Researcher: What does the target surface under this binder look like? The target is an ABM domain-containing protein from Pseudomonadota, and the binder is a 94-residue minibinder. These are the two starting sequences.

Target: MYIVIFKATIKQLDATYSEMAQKLRNKALSQFNCVKFEACSENGFEIALSYWNSLEDIKQWQRDAEHLVAQRLGKEKWYQDFSVEICKVERAYSSQNGL
Starting binder: SSLRELVERLPDEMTVEELEEMAKAIRTYLEVMSAELSEAEKRLFREAREMIERRYRERVRSGRDPDREFDPDRLSEDLFILIQAVREEARRQQ

Computed backbone of the complex, before any changes:
């Protein structure tokens, strides 16, 4: 299990951002084998977490043209700054399945 | 002219997969930015896409492709350069 951690400081958002963000989330889940997608924002700071079973699936997602355009628009108009980290899950616990 | 030179040169180093994704990226940018783009910019983006699609079809037909991996970071930078070249050319035409 891998997690892609996206973090951004927001400069300016518009209706295009919301439409693309939702479209891309749905595309990752339905077409690129993304397992789960979670996001939150607070005080102009956004964190998005996407969960993947393989690095190859992440690589294919990074090649997607719509994803590339959204990243370009983010760099140009939406974000003051952003970062991406790709992490491997070493251990996981949950209250639902108990240990 | 600098846009035309860019669009003619840029595909030389792209793989067939990169050419395909660049054409899709230009189409997506046109669709998303349609309310903010001038008619000159829209026309120039369509022309650039058509030239890249032509180079894609030529590459598929010939079977000759650069021996390197798909590079999304380079593709993203090439898209930015293309966007700036279109904007500059559109200003010159106005």
């Amino acid at each position: 299990m891998y997690i892609v951690i996206f973090k951004a400081t927001i400069k300016q958002l518009d209706a295009t951002y919301s439409e693309m963000a939702q479209k891309l989330r749905n595309k990752a889940l339905s077409q690129f084998n993304c397992v789960k997608f979670e996001a939150c924002s607070e005080n102009g700071f956004e964190i998005a977490l996407s969960y993947w079973n393989s690095l190859e699936d992440i690589k294919q997602w990074q090649r997607d043209a719509e994803h590339l355009v959204a990243q370009r628009l983010g760099k140009e108009k939406w974000y003051q700054d952003f970062s991406v980290e790709i992490c491997k899950v070493e251990r996981a616990y949950s209250s639902q399945n108990g240990l | 002219s600098s846009l035309r030179e860019l669009v003619e040169r840029l595909p030389d180093e792209m793989t067939v997969e990169e050419l395909e994704e660049m054409a899709k990226a230009i189409r997506t940018y046109l669709e998303v930015m349609s309310a903010e783009l001038s008619e000159a910019e829209k026309r120039l983006f369509r022309e650039a896409r058509e030239m890249i699609e032509r180079r894609y079809r030529e590459r598929v037909r010939s079977g000759r492709d650069p021996d390197r991996e798909f590079d999304p970071d380079r593709l993203s930078e090439d898209l930015f350069i293309l966007i700036q070249a279109v904007r500059e050319e559109a200003r010159r035409q106005q």

Modeller: It is mostly helical and mixes greasy and charged patches. The target's M20, L68, V69 and L73 offer hydrophobic surface. Around them lie positive R63, R72 and K75 and negative E66 and E76, with D14, D64 and K77 in loops at the margins. The binder covers this with its helices 2 and 4 and a loop residue, F70. Helix 2 lays Y29, V32 and M33 on the greasy patch, while E17 and E36 form salt bridges with the target's R63 and K77. Helix 4 works largely around the target's R72. All of this, structures and binding effects alike, comes from computation; nothing here has been measured.

Researcher: Then take the starting design as the baseline. What happens with two substitutions together, F70V in the loop and L79D on helix 4?

Modeller: Predicted binding is far weaker, so the baseline stays. In it, F70 rests on the target's R63, and L79 on V69 and R72. With both changed, the model no longer settles on a reliable arrangement, so there are no new contacts to read. Putting a charge where L79 meets greasy V69 probably hurts, but the pair can't be split into separate blame.

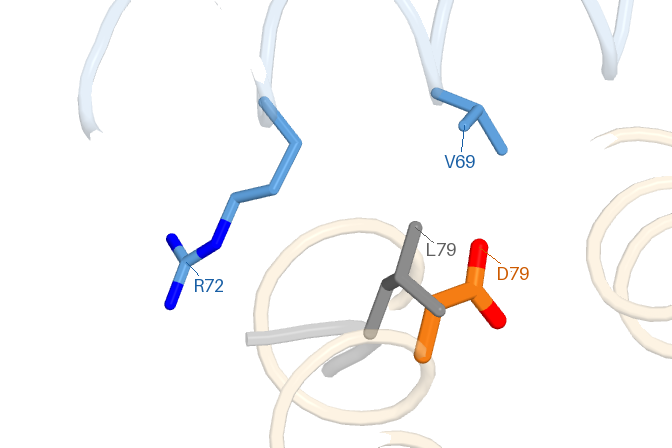
Close-up of L79D, with the old side chain gray, the new one orange, and the target's V69 and R72 blue. Each close-up shows one of several predicted models, with close polar atoms joined by dashes; only those that persist from model to model count as bonds in the text.

Researcher: What about M33Q, on helix 2?

Modeller: The predicted effect is close to nil, and the baseline is kept. M33 lies against the target's L73. Q33 still does, and adds a hydrogen bond to the target's K77. Perhaps the new polar contact makes up for a less greasy side chain.

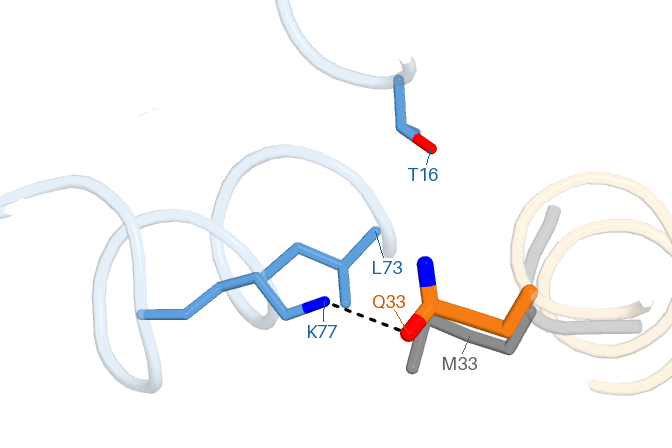
Close-up of M33Q beside the target's T16, L73 and K77.

Researcher: And P72S, at the start of the helix 4 contact region?

Modeller: Predicted binding hardly moves, and P72 remains in the baseline. The proline only grazes the target's Q62 and L68; the serine grazes the same two plus R63. With so little contact either way, a small change is unsurprising.

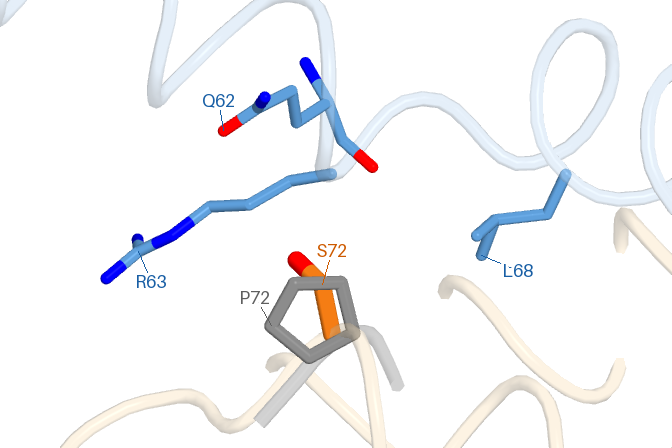
Close-up of P72S, with the target's Q62, R63 and L68.

Researcher: Next is E77K, a charge reversal on helix 4. How does that design compare?

Modeller: The predicted effect is negative, and E77 stays. E77 forms a salt bridge with the target's R72. K77 merely brushes that arginine, and the binder's L75 also loses its contact with the target's L68. The likely reason is charge: a lysine facing an arginine swaps attraction for repulsion.

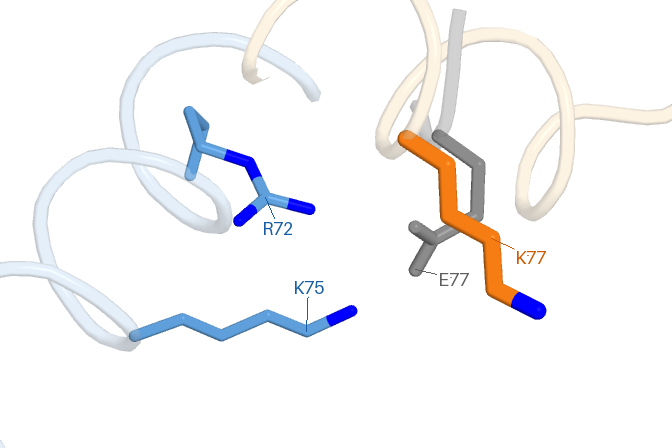
Close-up of E77K near the target's R72 and K75.

Researcher: Further along helix 4, what does R87Y do?

Modeller: It leaves predicted binding far weaker, so the baseline is unchanged. R87 has only a glancing contact with the target's E76, and the model finds no dependable placement for the tyrosine version. That slight contact doesn't account for so large a drop, and the cause stays open.

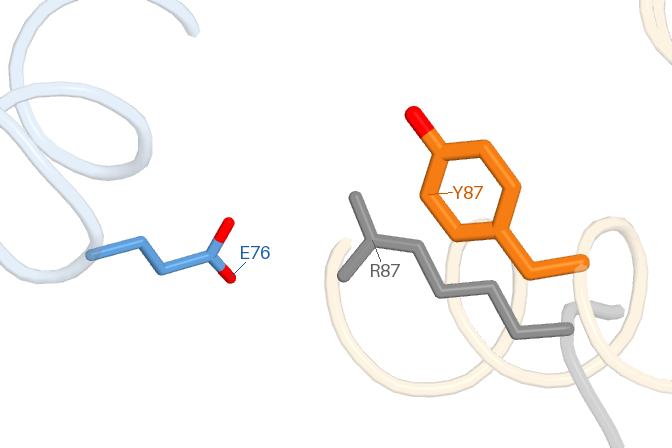
Close-up of R87Y, with the target's E76.

Researcher: Back on helix 2, how does Y29H fare?

Modeller: The predicted effect is strongly negative, and Y29 is retained. The tyrosine lies over the target's V69 and L73. With histidine, the predicted complex loses its definition, so no replacement contacts can be named. Histidine is smaller and more polar, which probably suits this greasy spot less well.

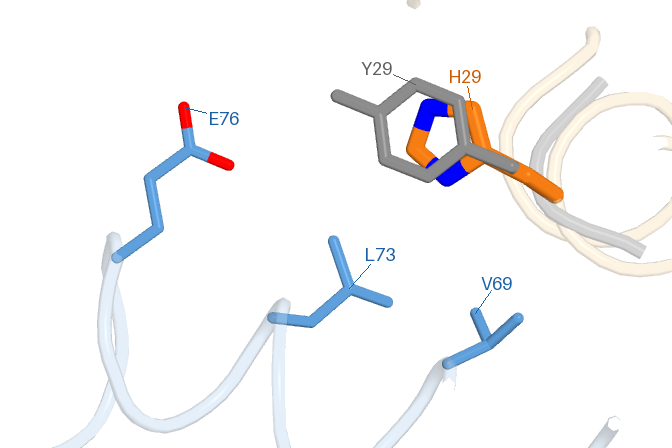
Close-up of Y29H beside the target's V69, L73 and E76.

Researcher: A25L puts a larger greasy side chain on the same helix. Does the design gain or lose?

Modeller: It loses: predicted binding is weaker, and A25 stays in the baseline. The alanine lightly touches the target's A65 and V69. L25 makes fuller contact with A65 and L68, but elsewhere Y29 lets go of the target's L73, and L75 of L68. The added bulk may be disturbing neighbors that already fit.

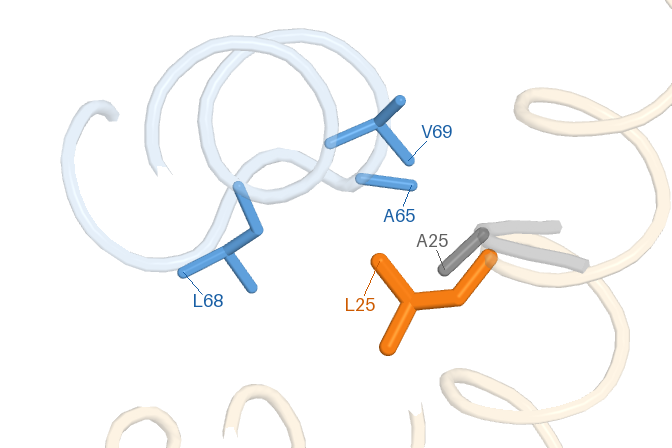
Close-up of A25L, with the target's A65, L68 and V69.

Researcher: What about T28I, also on helix 2?

Modeller: Here predicted binding is stronger, and T28I is carried forward into a new baseline. T28 sits against the target's E66 and V69. I28 keeps both and reaches A65 as well. A larger, fully greasy side chain plausibly makes better use of this part of the surface.

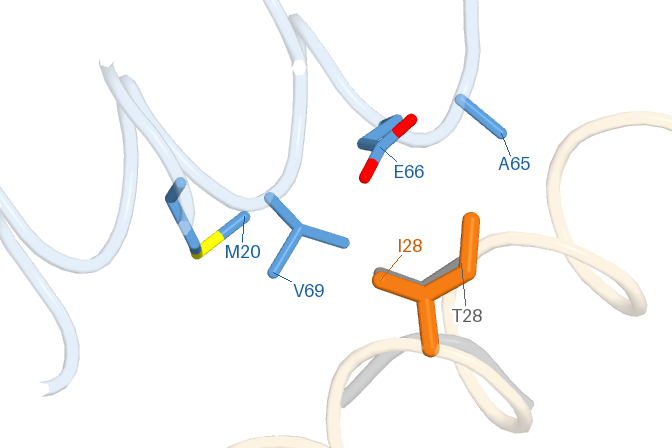
Close-up of T28I, with the target's M20, A65, E66 and V69.

Researcher: With I28 in place, what does R27E do next door?

Modeller: Almost nothing, by prediction, so R27 stays. Neither the arginine nor the glutamate holds a steady contact with the target. The binder's E21 does lose its packing against the target's A65, but without a visible cost. A position facing away from the target can plausibly take either charge.

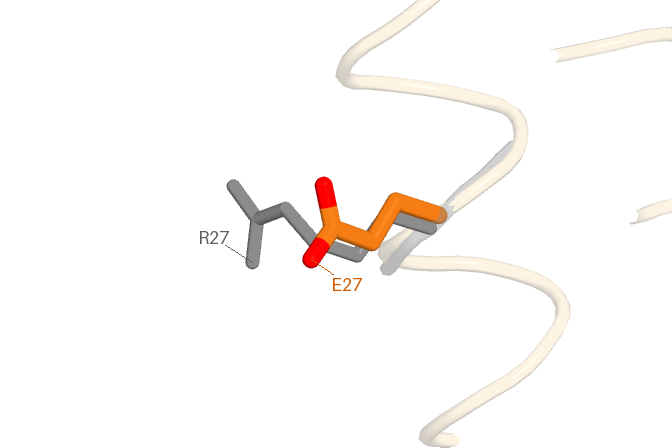
Close-up of R27E, where no target residue is close enough to be drawn.

Researcher: F70 comes up again, this time alone, as F70L. What is the outcome?

Modeller: Predicted binding is about level with the baseline, which keeps F70. The phenylalanine rests on the target's R63; the leucine covers R63 along with K59 and Q60. Nearby, A25, L75 and L79 gain target contacts while E21 loses its packing on A65. Both side chains are large and greasy, which may be what counts here.

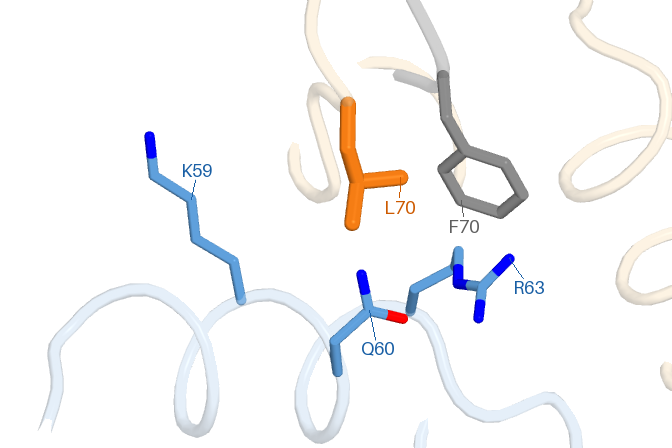
Close-up of F70L, with the target's K59, Q60 and R63.

Researcher: Now two helix 2 substitutions together, E21R and L30I. How does this design do?

Modeller: The predicted effect is positive, and both substitutions join the baseline. E21 hydrogen-bonds to the backbone of the target's A65 and packs there, but its negative charge lies close to the target's D64. R21 keeps the packing and hydrogen-bonds to the backbone of R63 instead. Removing the clash of like charges is a plausible benefit. Residue 30 has no steady target contact before or after, yet its share can't be ruled out, since the two arrive together.

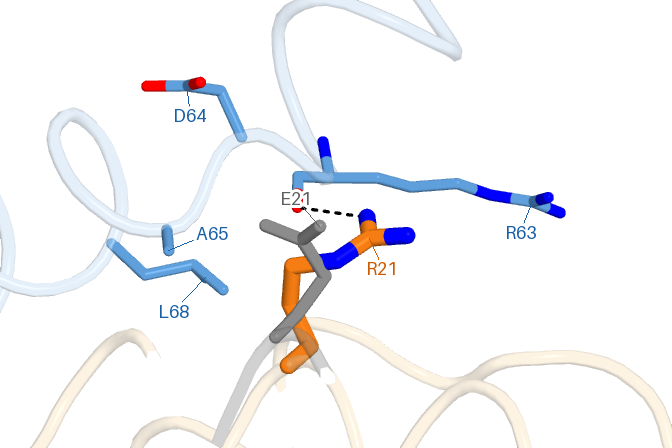
Close-up of E21R, with the target's R63, D64, A65 and L68.

Researcher: On helix 4, what follows from S76D?

Modeller: Stronger predicted binding, and S76D enters the baseline. S76 hydrogen-bonds to the target's R72, through its backbone as well as its side chain. D76 forms salt bridges with both R72 and K75. E77 gives up its own salt bridge with R72, but Y29 gains a hydrogen bond to the target's E76, R87 a salt bridge with that same residue, and I83 a contact with R72. A negative charge between two positive ones is the simplest explanation.

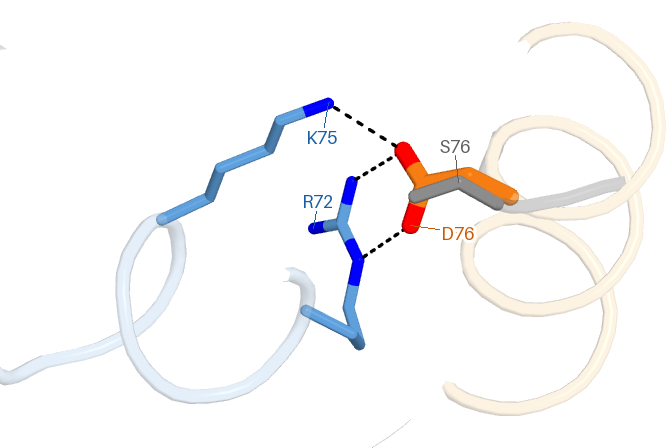
Close-up of S76D, with the target's R72 and K75.

Researcher: What if M33L and F80L come together, one on each helix?

Modeller: Predicted binding stays roughly where it is, and neither is adopted. L33 still packs against the target's L73, and L80 against R72, just as M33 and F80 do. The binder's E69 also picks up a salt bridge with the target's K59. Swapping one greasy side chain for another seems to preserve what matters at both places.

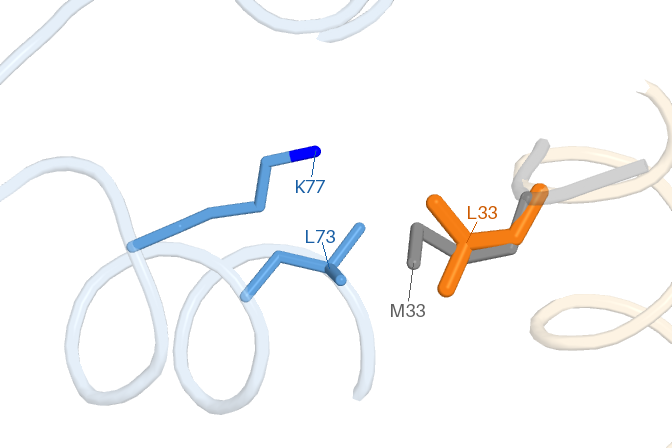
Close-up of M33L, with the target's L73 and K77.

Researcher: R87 now has a salt bridge with the target's E76. What does R87M do?

Modeller: It makes little predicted difference, and the baseline keeps R87. M87 has no steady contact with the target, so the salt bridge disappears entirely. That suggests the bridge contributes little to predicted binding, perhaps because it lies at the margin of the interface.

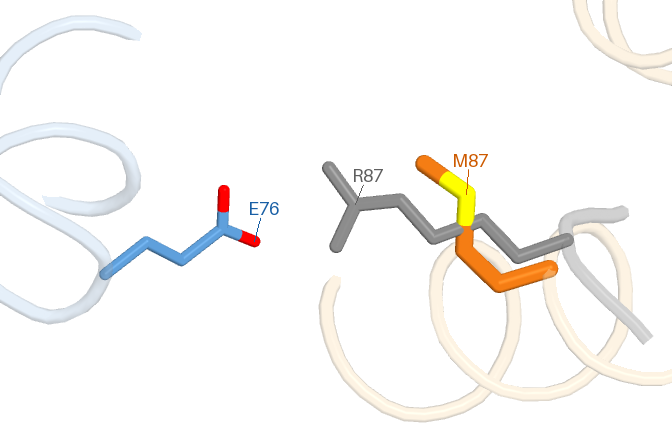
Close-up of R87M near the target's E76.

Researcher: Y29 returns too, as Y29P. What is predicted?

Modeller: Far weaker binding, so Y29 stays. In the baseline the tyrosine covers the target's V69 and L73 and hydrogen-bonds to E76. For the proline version the model offers no trustworthy arrangement. Proline lacks the aromatic ring and tends to disrupt a helix, and either could contribute.

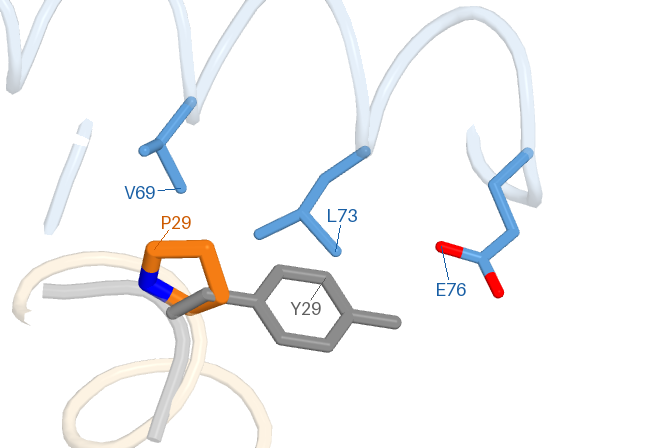
Close-up of Y29P, laid onto the earlier design's pose, with the target's V69, L73 and E76.

Researcher: At the far end of helix 2's contacts, what about E36K?

Modeller: No clear predicted change, and E36 is kept. E36 pairs with the target's K77 but sits near D14, a like charge. K36 reverses the picture, pairing with D14 and sitting near K77. One attraction and one repulsion are exchanged for another, which fits a neutral result.

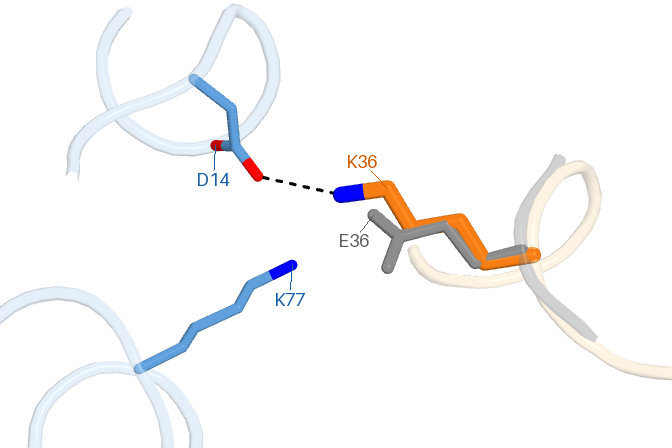
Close-up of E36K between the target's D14 and K77.

Researcher: And F80Y, on helix 4?

Modeller: Predicted binding is again much the same, and F80 stays in the baseline. Both side chains pack on the target's R72. The ring is kept, and the added hydroxyl gains no listed partner.

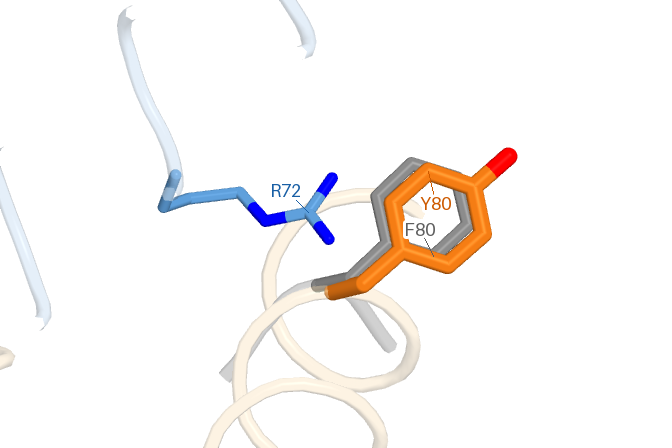
Close-up of F80Y, with the target's R72.

Researcher: Which design stands at the end?

Modeller: The baseline carrying E21R, T28I, L30I and S76D is the best of all. Its predicted binding is far stronger than the starting design's, and the model is confident of its interface.

Final binder: SSLRELVERLPDEMTVEELERMAKAIRIYIEVMSAELSEAEKRLFREAREMIERRYRERVRSGRDPDREFDPDRLDEDLFILIQAVREEARRQQ

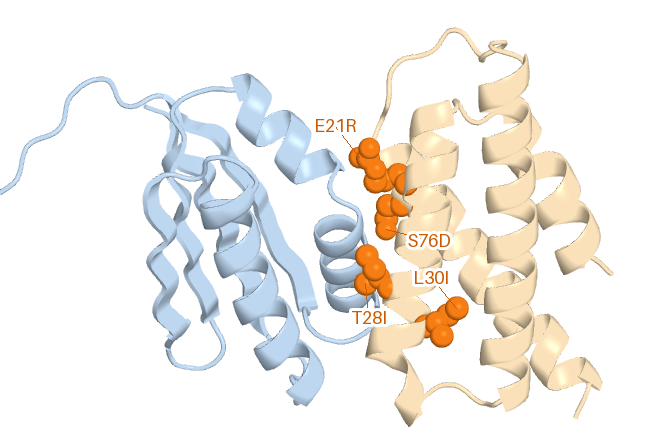
The whole final complex, with the target pale blue, the binder pale orange, and the side chains that differ from the start shown as orange spheres.

Researcher: So what does this target want from a binder?

Modeller: The predictions favor a greasy core on helix 2, framed by well-placed charges. Y29 looks most demanding: it covers the target's V69 and L73, and neither histidine nor proline replaces it. Position 28 favors a branched, greasy side chain such as isoleucine, while position 25 favors staying small.

Charge should answer the target's own. Around R72 and K75, the predictions favor a negative side chain at position 76 and disfavor a positive one at 77. Near D64, arginine at 21 looks better than glutamate, though that rests on a design that also carries L30I.

Other positions are more forgiving. Position 33 accepts methionine, glutamine or, alongside F80L, leucine. Position 80 accepts phenylalanine, tyrosine or, alongside M33L, leucine. Position 70 takes phenylalanine or leucine, and 36 takes either charge. At 87, arginine and methionine are predicted to be equivalent, but tyrosine is best avoided.

The remaining caution is L79D with F70V: the combination is strongly disfavored, though which substitution does the damage is unknown. Whether any of these designs truly binds is also unknown.